Engineer: A tryptophan sits on a loop of this site, which also includes two cysteines. The target is the Acidobacteriota thiol:disulfide interchange protein DsbD N-terminal domain-containing protein.

Its sequence is: MMKTFLAAGVLAATAAGADWSAPVEVRHDDQRCVTYRARAAGGYLSVEAVHDEGWHTYAFDNRVRALEKLAGRQSTGIDRPTELKVSGVELDGPWHQSAPKDASKPELLWFTWVFSGRAVFMAKLKGSAAGPVRISIRGQACTESTCKEINATLEVPAPDAGSGAPPAEWSGLIPVR

The starting 72-residue minibinder is: MKYDFEKLYNEQLNKITEELKDIEDEEFFLSLMERSAVRFLAALLELGVITKEEYASNFFRMKKEIIERHNQ

Structure prediction before any mutation:
Amino acid sequence: MMKTFLAAGVLAATAAGADWSAPVEVRHDDQRCVTYRARAAGGYLSVEAVHDEGWHTYAFDNRVRALEKLAGRQSTGIDRPTELKVSGVELDGPWHQSAPKDASKPELLWFTWVFSGRAVFMAKLKGSAAGPVRISIRGQACTESTCKEINATLEVPAPDAGSGAPPAEWSGLIPVR
Amino acid sequence: MKYDFEKLYNEQLNKITEELKDIEDEEFFLSLMERSAVRFLAALLELGVITKEEYASNFFRMKKEIIERHNQ
Repeated sequence: MMKTFLAAGVLAATAAGADWSAPVEVRHDDQRCVTYRARAAGGYLSVEAVHDEGWHTYAFDNRVRALEKLAGRQSTGIDRPTELKVSGVELDGPWHQSAPKDASKPELLWFTWVFSGRAVFMAKLKGSAAGPVRISIRGQACTESTCKEINATLEVPAPDAGSGAPPAEWSGLIPVR
Repeated sequence: MKYDFEKLYNEQLNKITEELKDIEDEEFFLSLMERSAVRFLAALLELGVITKEEYASNFFRMKKEIIERHNQ
């Protein structure tokens, strides 16, 4: 005979309480460009970037990727990469990023990889938080004709000490080079 | 139609310099300046106003001049 009841206390104990942070909007004048939010749960720090139509941000490793394509040729410019700096907790290994789209124009010696729509970035946490977790975001958001500098900060509640299965999206992310 | 490249070049140089004059972050300034120069010269290359060799040489010419003006 199948036993089907679950101990409610056990399920409550497994609920890591990390909601998403308050969203932070990057705006160029009256136009929203990209919205960031973050959470720390289950030994992972996650950042979501949601781009408004026509707006892009750039791969964490955009410079590395561009220099490889240039193969020693002189660049006509490199779009400013996304940069995340974390305080209050240590990371275990590199950031992992959504697969960026190649938006290069090789005939112009312009090599670039972009995020659009919803992009996700994750890193494993090393140990417990020592205090408030903050994420400083630097980079740029651009359309075809204009750019806005990104300089934003997310406040994230301290992560629980728990560990668990990686979030579902983790396996689809690519390590930053 | 015949284009006067040096006139267009100087007009664009002045425009970029003015548009970016108040940008303090060096990395953002460089990225914006490079994008603006590429966009301008790529359009002229597509129109046949300049050659591929002229695109490259004038990009580095324009970049140097924009940086010099910005640092004054």

Analyst: Every structure and outcome here is computed, not measured. Each design edits the best binder so far, the working design.

Engineer: Binder Glu27 forms a salt bridge with target Arg80, and Leu32 rests against target Cys147. Are glutamate 27 to lysine and leucine 32 to glycine likely to make the binder stickier?

Analyst: No, it is predicted to be less sticky. Lys27 still touches Arg80, but positive now faces positive, and Gly32 loses the cysteine contact. Either could hurt.

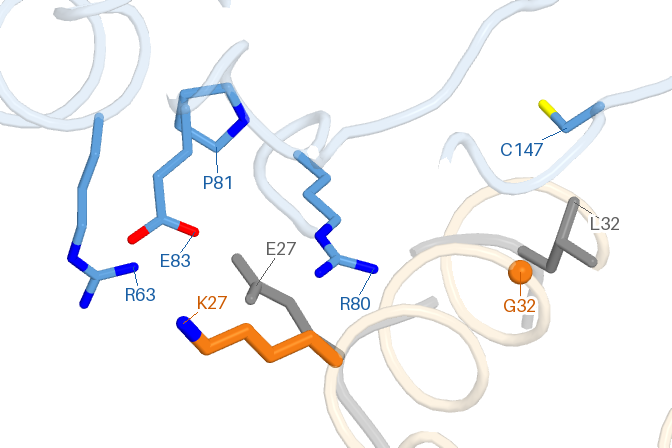
Glutamate 27 to lysine and leucine 32 to glycine, with old side chains gray, new ones orange, and target residues including Arg80 and Cys147 blue. The close-ups each come from a single predicted structure, whose polar contacts are dashed; the discussion ignores those that don't recur across predictions.

Engineer: Would I regret ordering glutamate 27 to lysine with phenylalanine 60 to methionine? Phe60, on helix 3, lies against target Gln74 and Ser75.

Analyst: Probably; predicted binding gets far worse. No reliable pose emerges, so repulsion from Arg80 is only a guess.

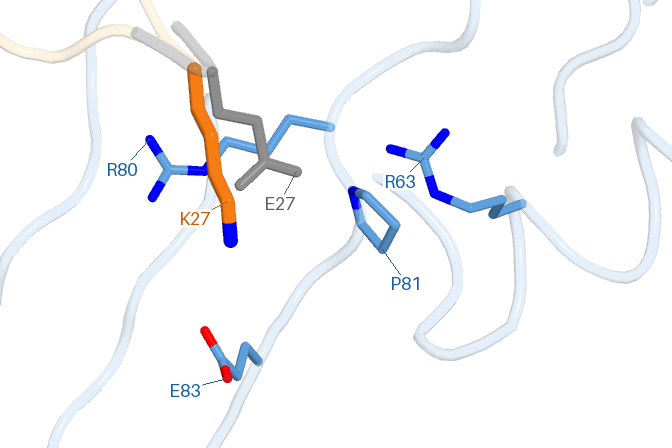
Glutamate 27 to lysine, overlaid on the earlier pose beside target Arg63 and Arg80.

Engineer: On helix 2, Arg35 pairs with target Asp79, hydrogen-bonds to target Tyr58 and the Thr143 backbone, and touches Trp110, Cys142 and Cys147. Binder Val38 also meets Trp110. What's the effect of arginine 35 to proline with valine 38 to lysine?

Analyst: Negative, in the prediction. The pose shifts and Pro35 only grazes the target, while binder Lys38 and Arg39 take over Asp79. They probably compensate only partly, and proline may strain the helix.

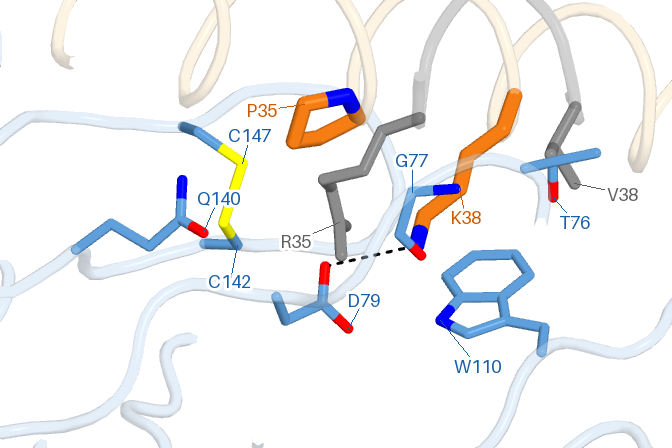
Arginine 35 to proline and valine 38 to lysine, with target Asp79 and Trp110.

Engineer: Binder Arg39 brushes target Glu144 and Ser145, and Ala56 has no lasting contact. Is arginine 39 to lysine with alanine 56 to valine bad news?

Analyst: No, it's good news for predicted binding, and both edits enter the working design. Lys39 brushes the same pair, and Val56 just reaches target Leu109. Extra hydrophobic surface may help, though such faint contacts explain little.

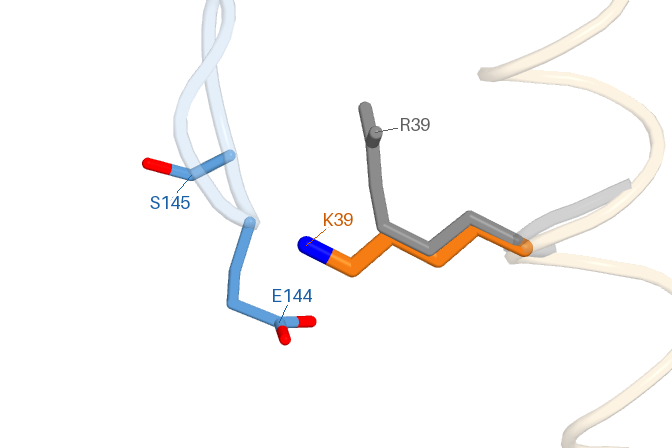
Arginine 39 to lysine, with target Glu144 and Ser145.

Engineer: Binder Glu34 sits against target Gly77 and shares Trp110 with Val38. How do glutamate 34 to tyrosine and valine 38 to leucine affect the thermodynamic favourability of binding?

Analyst: It is predicted to fall sharply, with no dependable pose. The larger side chains may crowd the tryptophan.

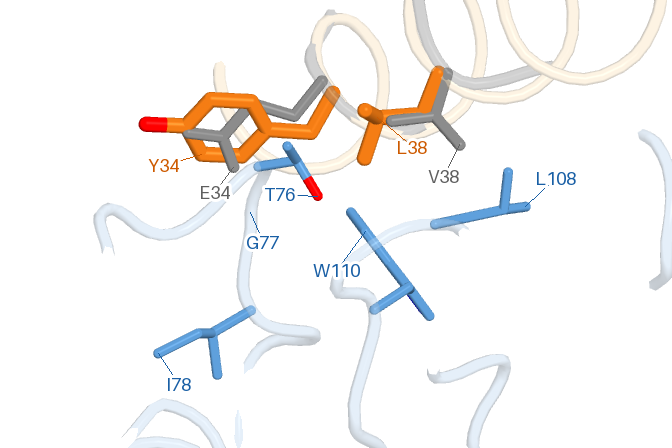
Glutamate 34 to tyrosine and valine 38 to leucine, overlaid on the earlier pose beside target Gly77 and Trp110.

Engineer: Thr17, on helix 1, has no steady partner, while Lys52 hydrogen-bonds to the backbone of target Glu107. Would threonine 17 to serine and lysine 52 to phenylalanine make the binder stickier?

Analyst: No, predicted binding is about unchanged, so neither is kept. Ser17 stays out of contact, and Phe52 settles against target Leu109, perhaps an even trade for the hydrogen bond.

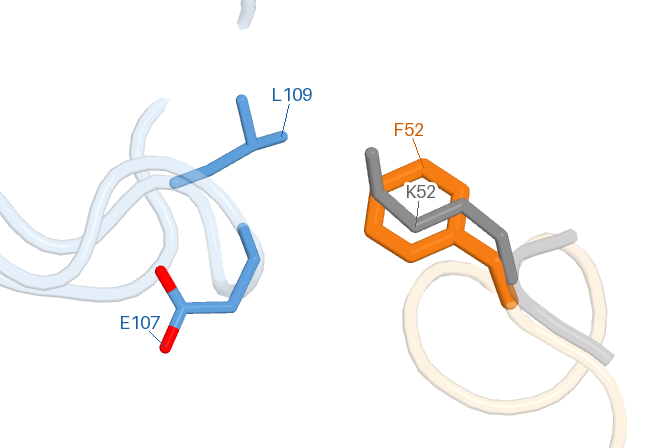
Lysine 52 to phenylalanine, with target Glu107 and Leu109.

Engineer: Binder Glu27 now bridges target Arg63 and Arg80, and Phe60 touches target Gln74. Would I regret glutamate 27 to isoleucine with phenylalanine 60 to leucine?

Analyst: No, predicted binding improves, and this becomes the working design. Ile27 leans on Arg80 without salt bridges, Leu60 keeps Gln74, and binder Tyr55 gains target Thr76. The smaller leucine may let helix 3 seat better, but neither edit is isolated.

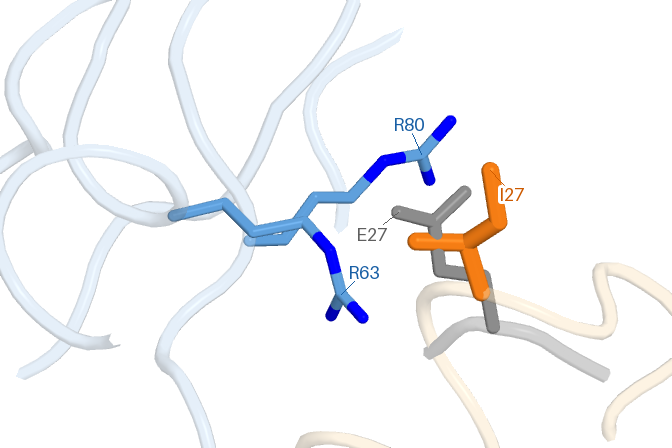
Glutamate 27 to isoleucine, with target Arg63 and Arg80.

Engineer: Asp25, in a binder loop, bridges target Arg80 and Arg138 beside the like-charged Glu149. Binder Ala42 touches target Leu108. What's the effect of aspartate 25 to glutamate with alanine 42 to valine?

Analyst: Strongly negative, as computed, and the binder's placement becomes uncertain. Both edits preserve chemistry but add bulk, suggesting that at least one position is short of room.

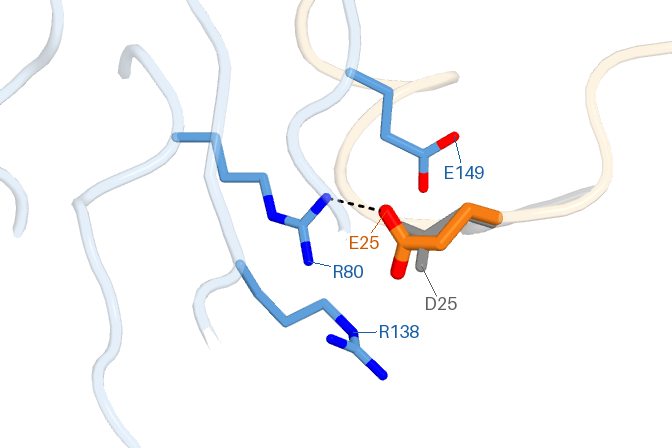
Aspartate 25 to glutamate, with target Arg80, Arg138 and Glu149.

Engineer: Is aspartate 25 to asparagine with arginine 35 to glutamine bad news? The aspartate pairs with those two target arginines, and the arginine with target Asp79.

Analyst: Yes, very bad news for predicted binding. There is no trustworthy pose, plausibly because neutral amides cannot replace the salt bridges.

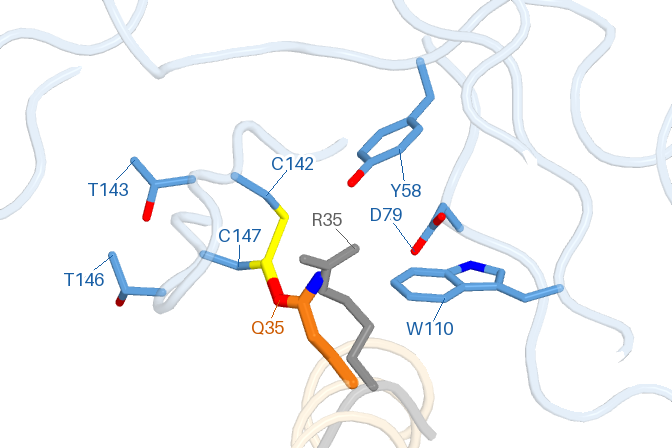
Arginine 35 to glutamine, with target Tyr58, Asp79 and Trp110.

Engineer: Binder Glu53 has no regular contact, and Leu60 meets target Gln74. How does favourability respond to glutamate 53 to lysine and leucine 60 to phenylalanine?

Analyst: It drops steeply in the prediction. Lys53 finds no partner, Phe60 still meets Gln74, and binder Val38 loses target Thr76. These contacts don't explain so large a drop.

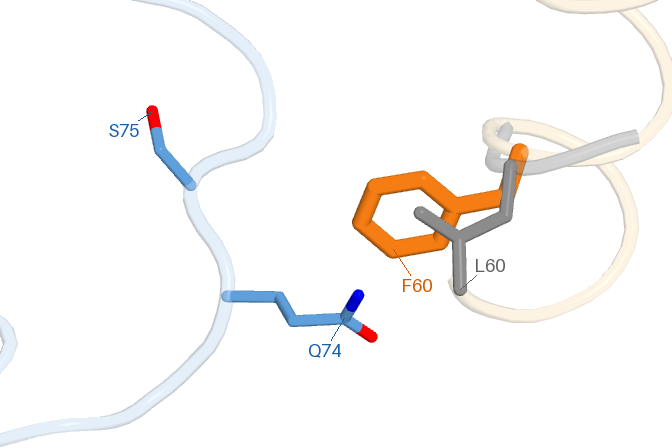
Leucine 60 to phenylalanine, with target Gln74 and Ser75.

Engineer: With Arg35 on target Asp79 and Trp110, and Ala42 on target Leu108, are arginine 35 to leucine and alanine 42 to glutamate likely to add stickiness?

Analyst: No, the binder is predicted to be far less sticky. It shifts, putting Leu35 on target Glu144 and Thr146 and pairing Glu42 with target Lys105. Leucine cannot supply arginine's polar bonds, and a charge probably suits Leu108 poorly.

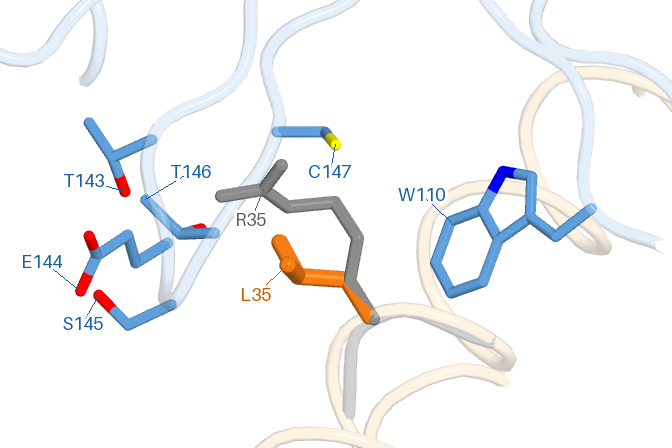
Arginine 35 to leucine, with the old binder overlaid on the new pose near target Glu144 and Thr146.

Engineer: Binder Ile27 leans on target Arg80, and Lys52 currently has no stable contact. Would I regret isoleucine 27 to glutamate with lysine 52 to phenylalanine?

Analyst: No, modelled binding improves, and both join the working design. Glu27 regains its bridges to Arg63 and Arg80, Phe52 covers target Leu109, and binder Arg35 recovers its hydrogen bond to target Tyr58. Charge pairing and hydrophobic contact may both contribute.

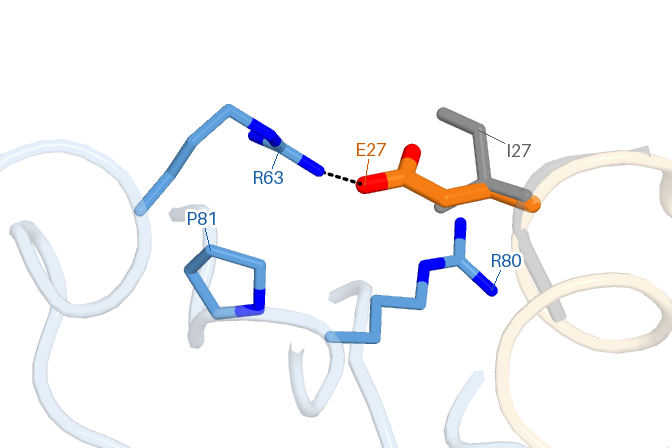
Isoleucine 27 to glutamate, with target Arg63 and Arg80.

Engineer: Binder Lys39 skims target Glu144 and Ser145. Tyr55 lies against target Thr76 and Leu108, hydrogen-bonding to the latter's backbone. What's the effect of lysine 39 to arginine with tyrosine 55 to glutamine?

Analyst: Very negative, by prediction. Arg39 approaches the positive target Lys105, Gln55 hardly reaches Leu108, and binder Phe52 and Val56 lose their contacts. Repulsion or a loosened helix 3 could be responsible.

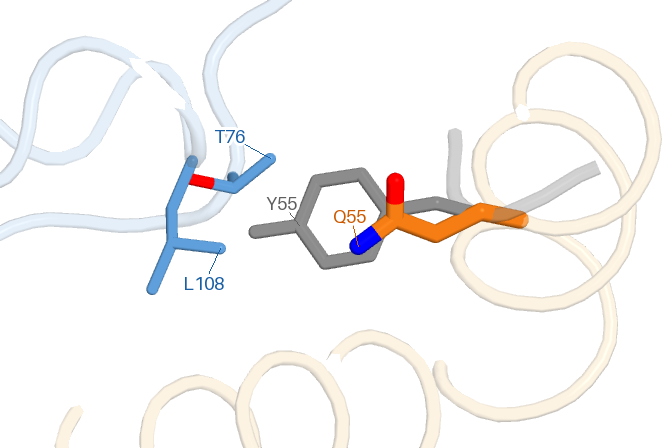
Tyrosine 55 to glutamine, with target Thr76 and Leu108.

Engineer: Binder Arg35 has its full network around target Asp79, while Leu45 only grazes target Leu108. Is arginine 35 to tyrosine with leucine 45 to phenylalanine bad news?

Analyst: Yes, expected binding is far worse. Phe45 rests on Leu108, and Tyr35 keeps Trp110 and Cys147 while bonding to the target backbone. That apparently cannot replace the links to target Asp79 and Tyr58.

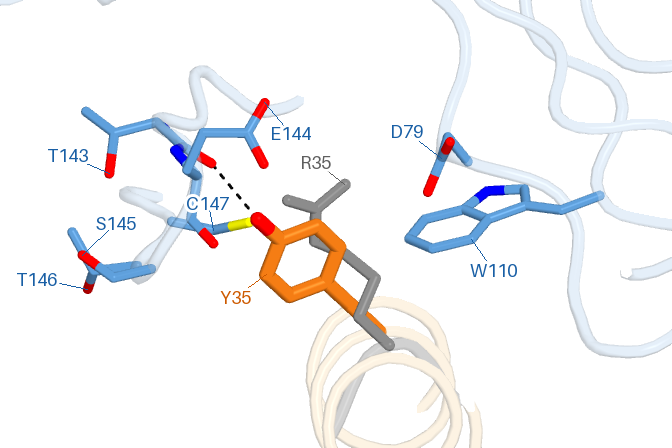
Arginine 35 to tyrosine, with target Asp79, Trp110 and Cys147.

Engineer: Binder Phe28 spreads over target strand residues Gln140, Cys147, Lys148 and Glu149, and Leu60 touches Gln74. What happens to favourability with phenylalanine 28 to glycine and leucine 60 to valine?

Analyst: Computed favourability falls a long way. Val60 keeps Gln74, but Gly28 scarcely touches anything. The missing ring is a likely cause, although valine may contribute.

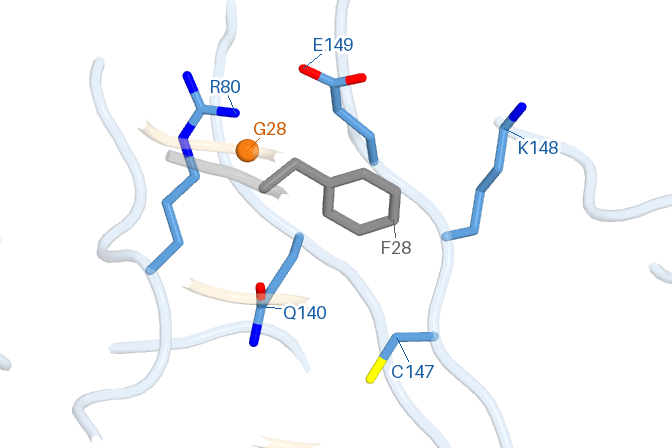
Phenylalanine 28 to glycine, with target Gln140, Cys147, Lys148 and Glu149.

Engineer: Binder Glu34 touches target Gly77 and bonds to the Ile78 backbone, as Tyr55 does to that of Leu108. Would glutamate 34 to glutamine and tyrosine 55 to phenylalanine make it stickier?

Analyst: No, the prediction is less sticky. Both keep their packing but lose those hydrogen bonds, and binder Asp25 loses target Arg138. The polar contacts seem to matter beyond shape.

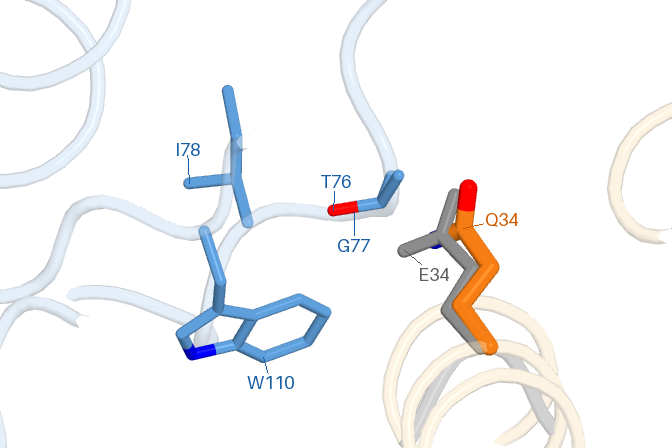
Glutamate 34 to glutamine, with target Gly77 and Ile78.

Engineer: Would I regret leucine 45 to alanine with leucine 60 to isoleucine? The first brushes target Leu108, and the second sits on Gln74.

Analyst: Probably; predicted binding gets worse. Ala45 loses touch, while Ile60 keeps Gln74. The lost contact or isoleucine's branching near the helix backbone may be the cost.

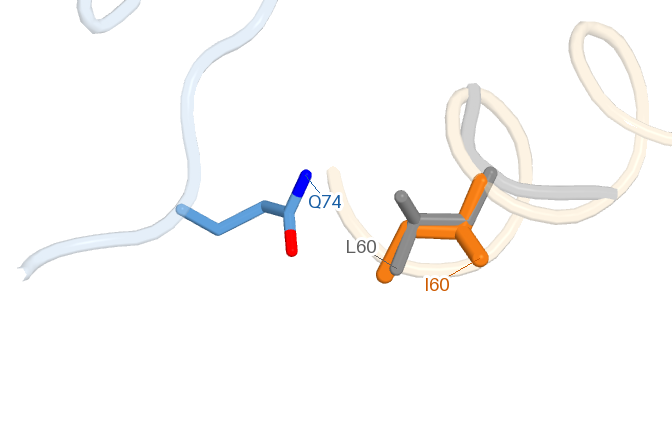
Leucine 60 to isoleucine, with target Gln74.

Engineer: Which design comes out best?

Analyst: The working design, predicted to bind far better than the start. It carries arginine 39 to lysine, lysine 52 to phenylalanine, alanine 56 to valine and phenylalanine 60 to leucine.

Its sequence is: MKYDFEKLYNEQLNKITEELKDIEDEEFFLSLMERSAVKFLAALLELGVITFEEYVSNFLRMKKEIIERHNQ

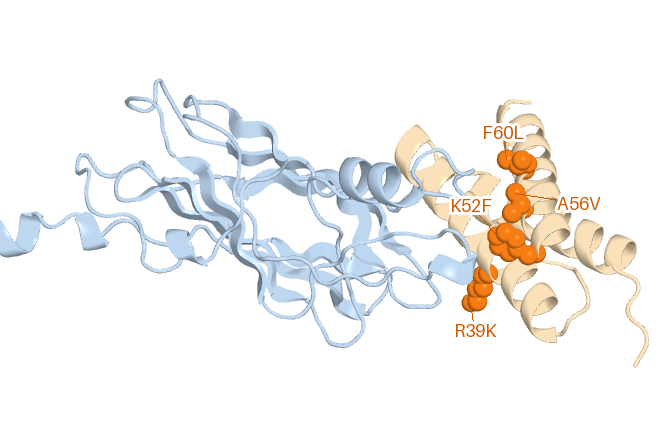
The final complex, with the target pale blue, the binder pale orange, and side chains that differ from the start as orange spheres.

Engineer: What does this target want from a binder?

Analyst: Edits come in pairs, so single positions are inferences. The predictions favor arginine at binder position 35, linking target Asp79, Tyr58, Trp110 and the cysteines, and phenylalanine at 28 across the strands. They favor aspartate at 25 and glutamate at 27 facing the target's arginines, though isoleucine is tolerated at 27. Binder Glu34 and Tyr55 bond to the target's backbone, while Phe52, Val56 and Leu60 supply hydrophobic packing against its loops.

The predictions argue against replacing Arg35, stripping the ring from 28 or 55, putting lysine at 27, or enlarging Val38 and Ala42. Even conservative edits deserve caution at 25, 34, 55 and 60.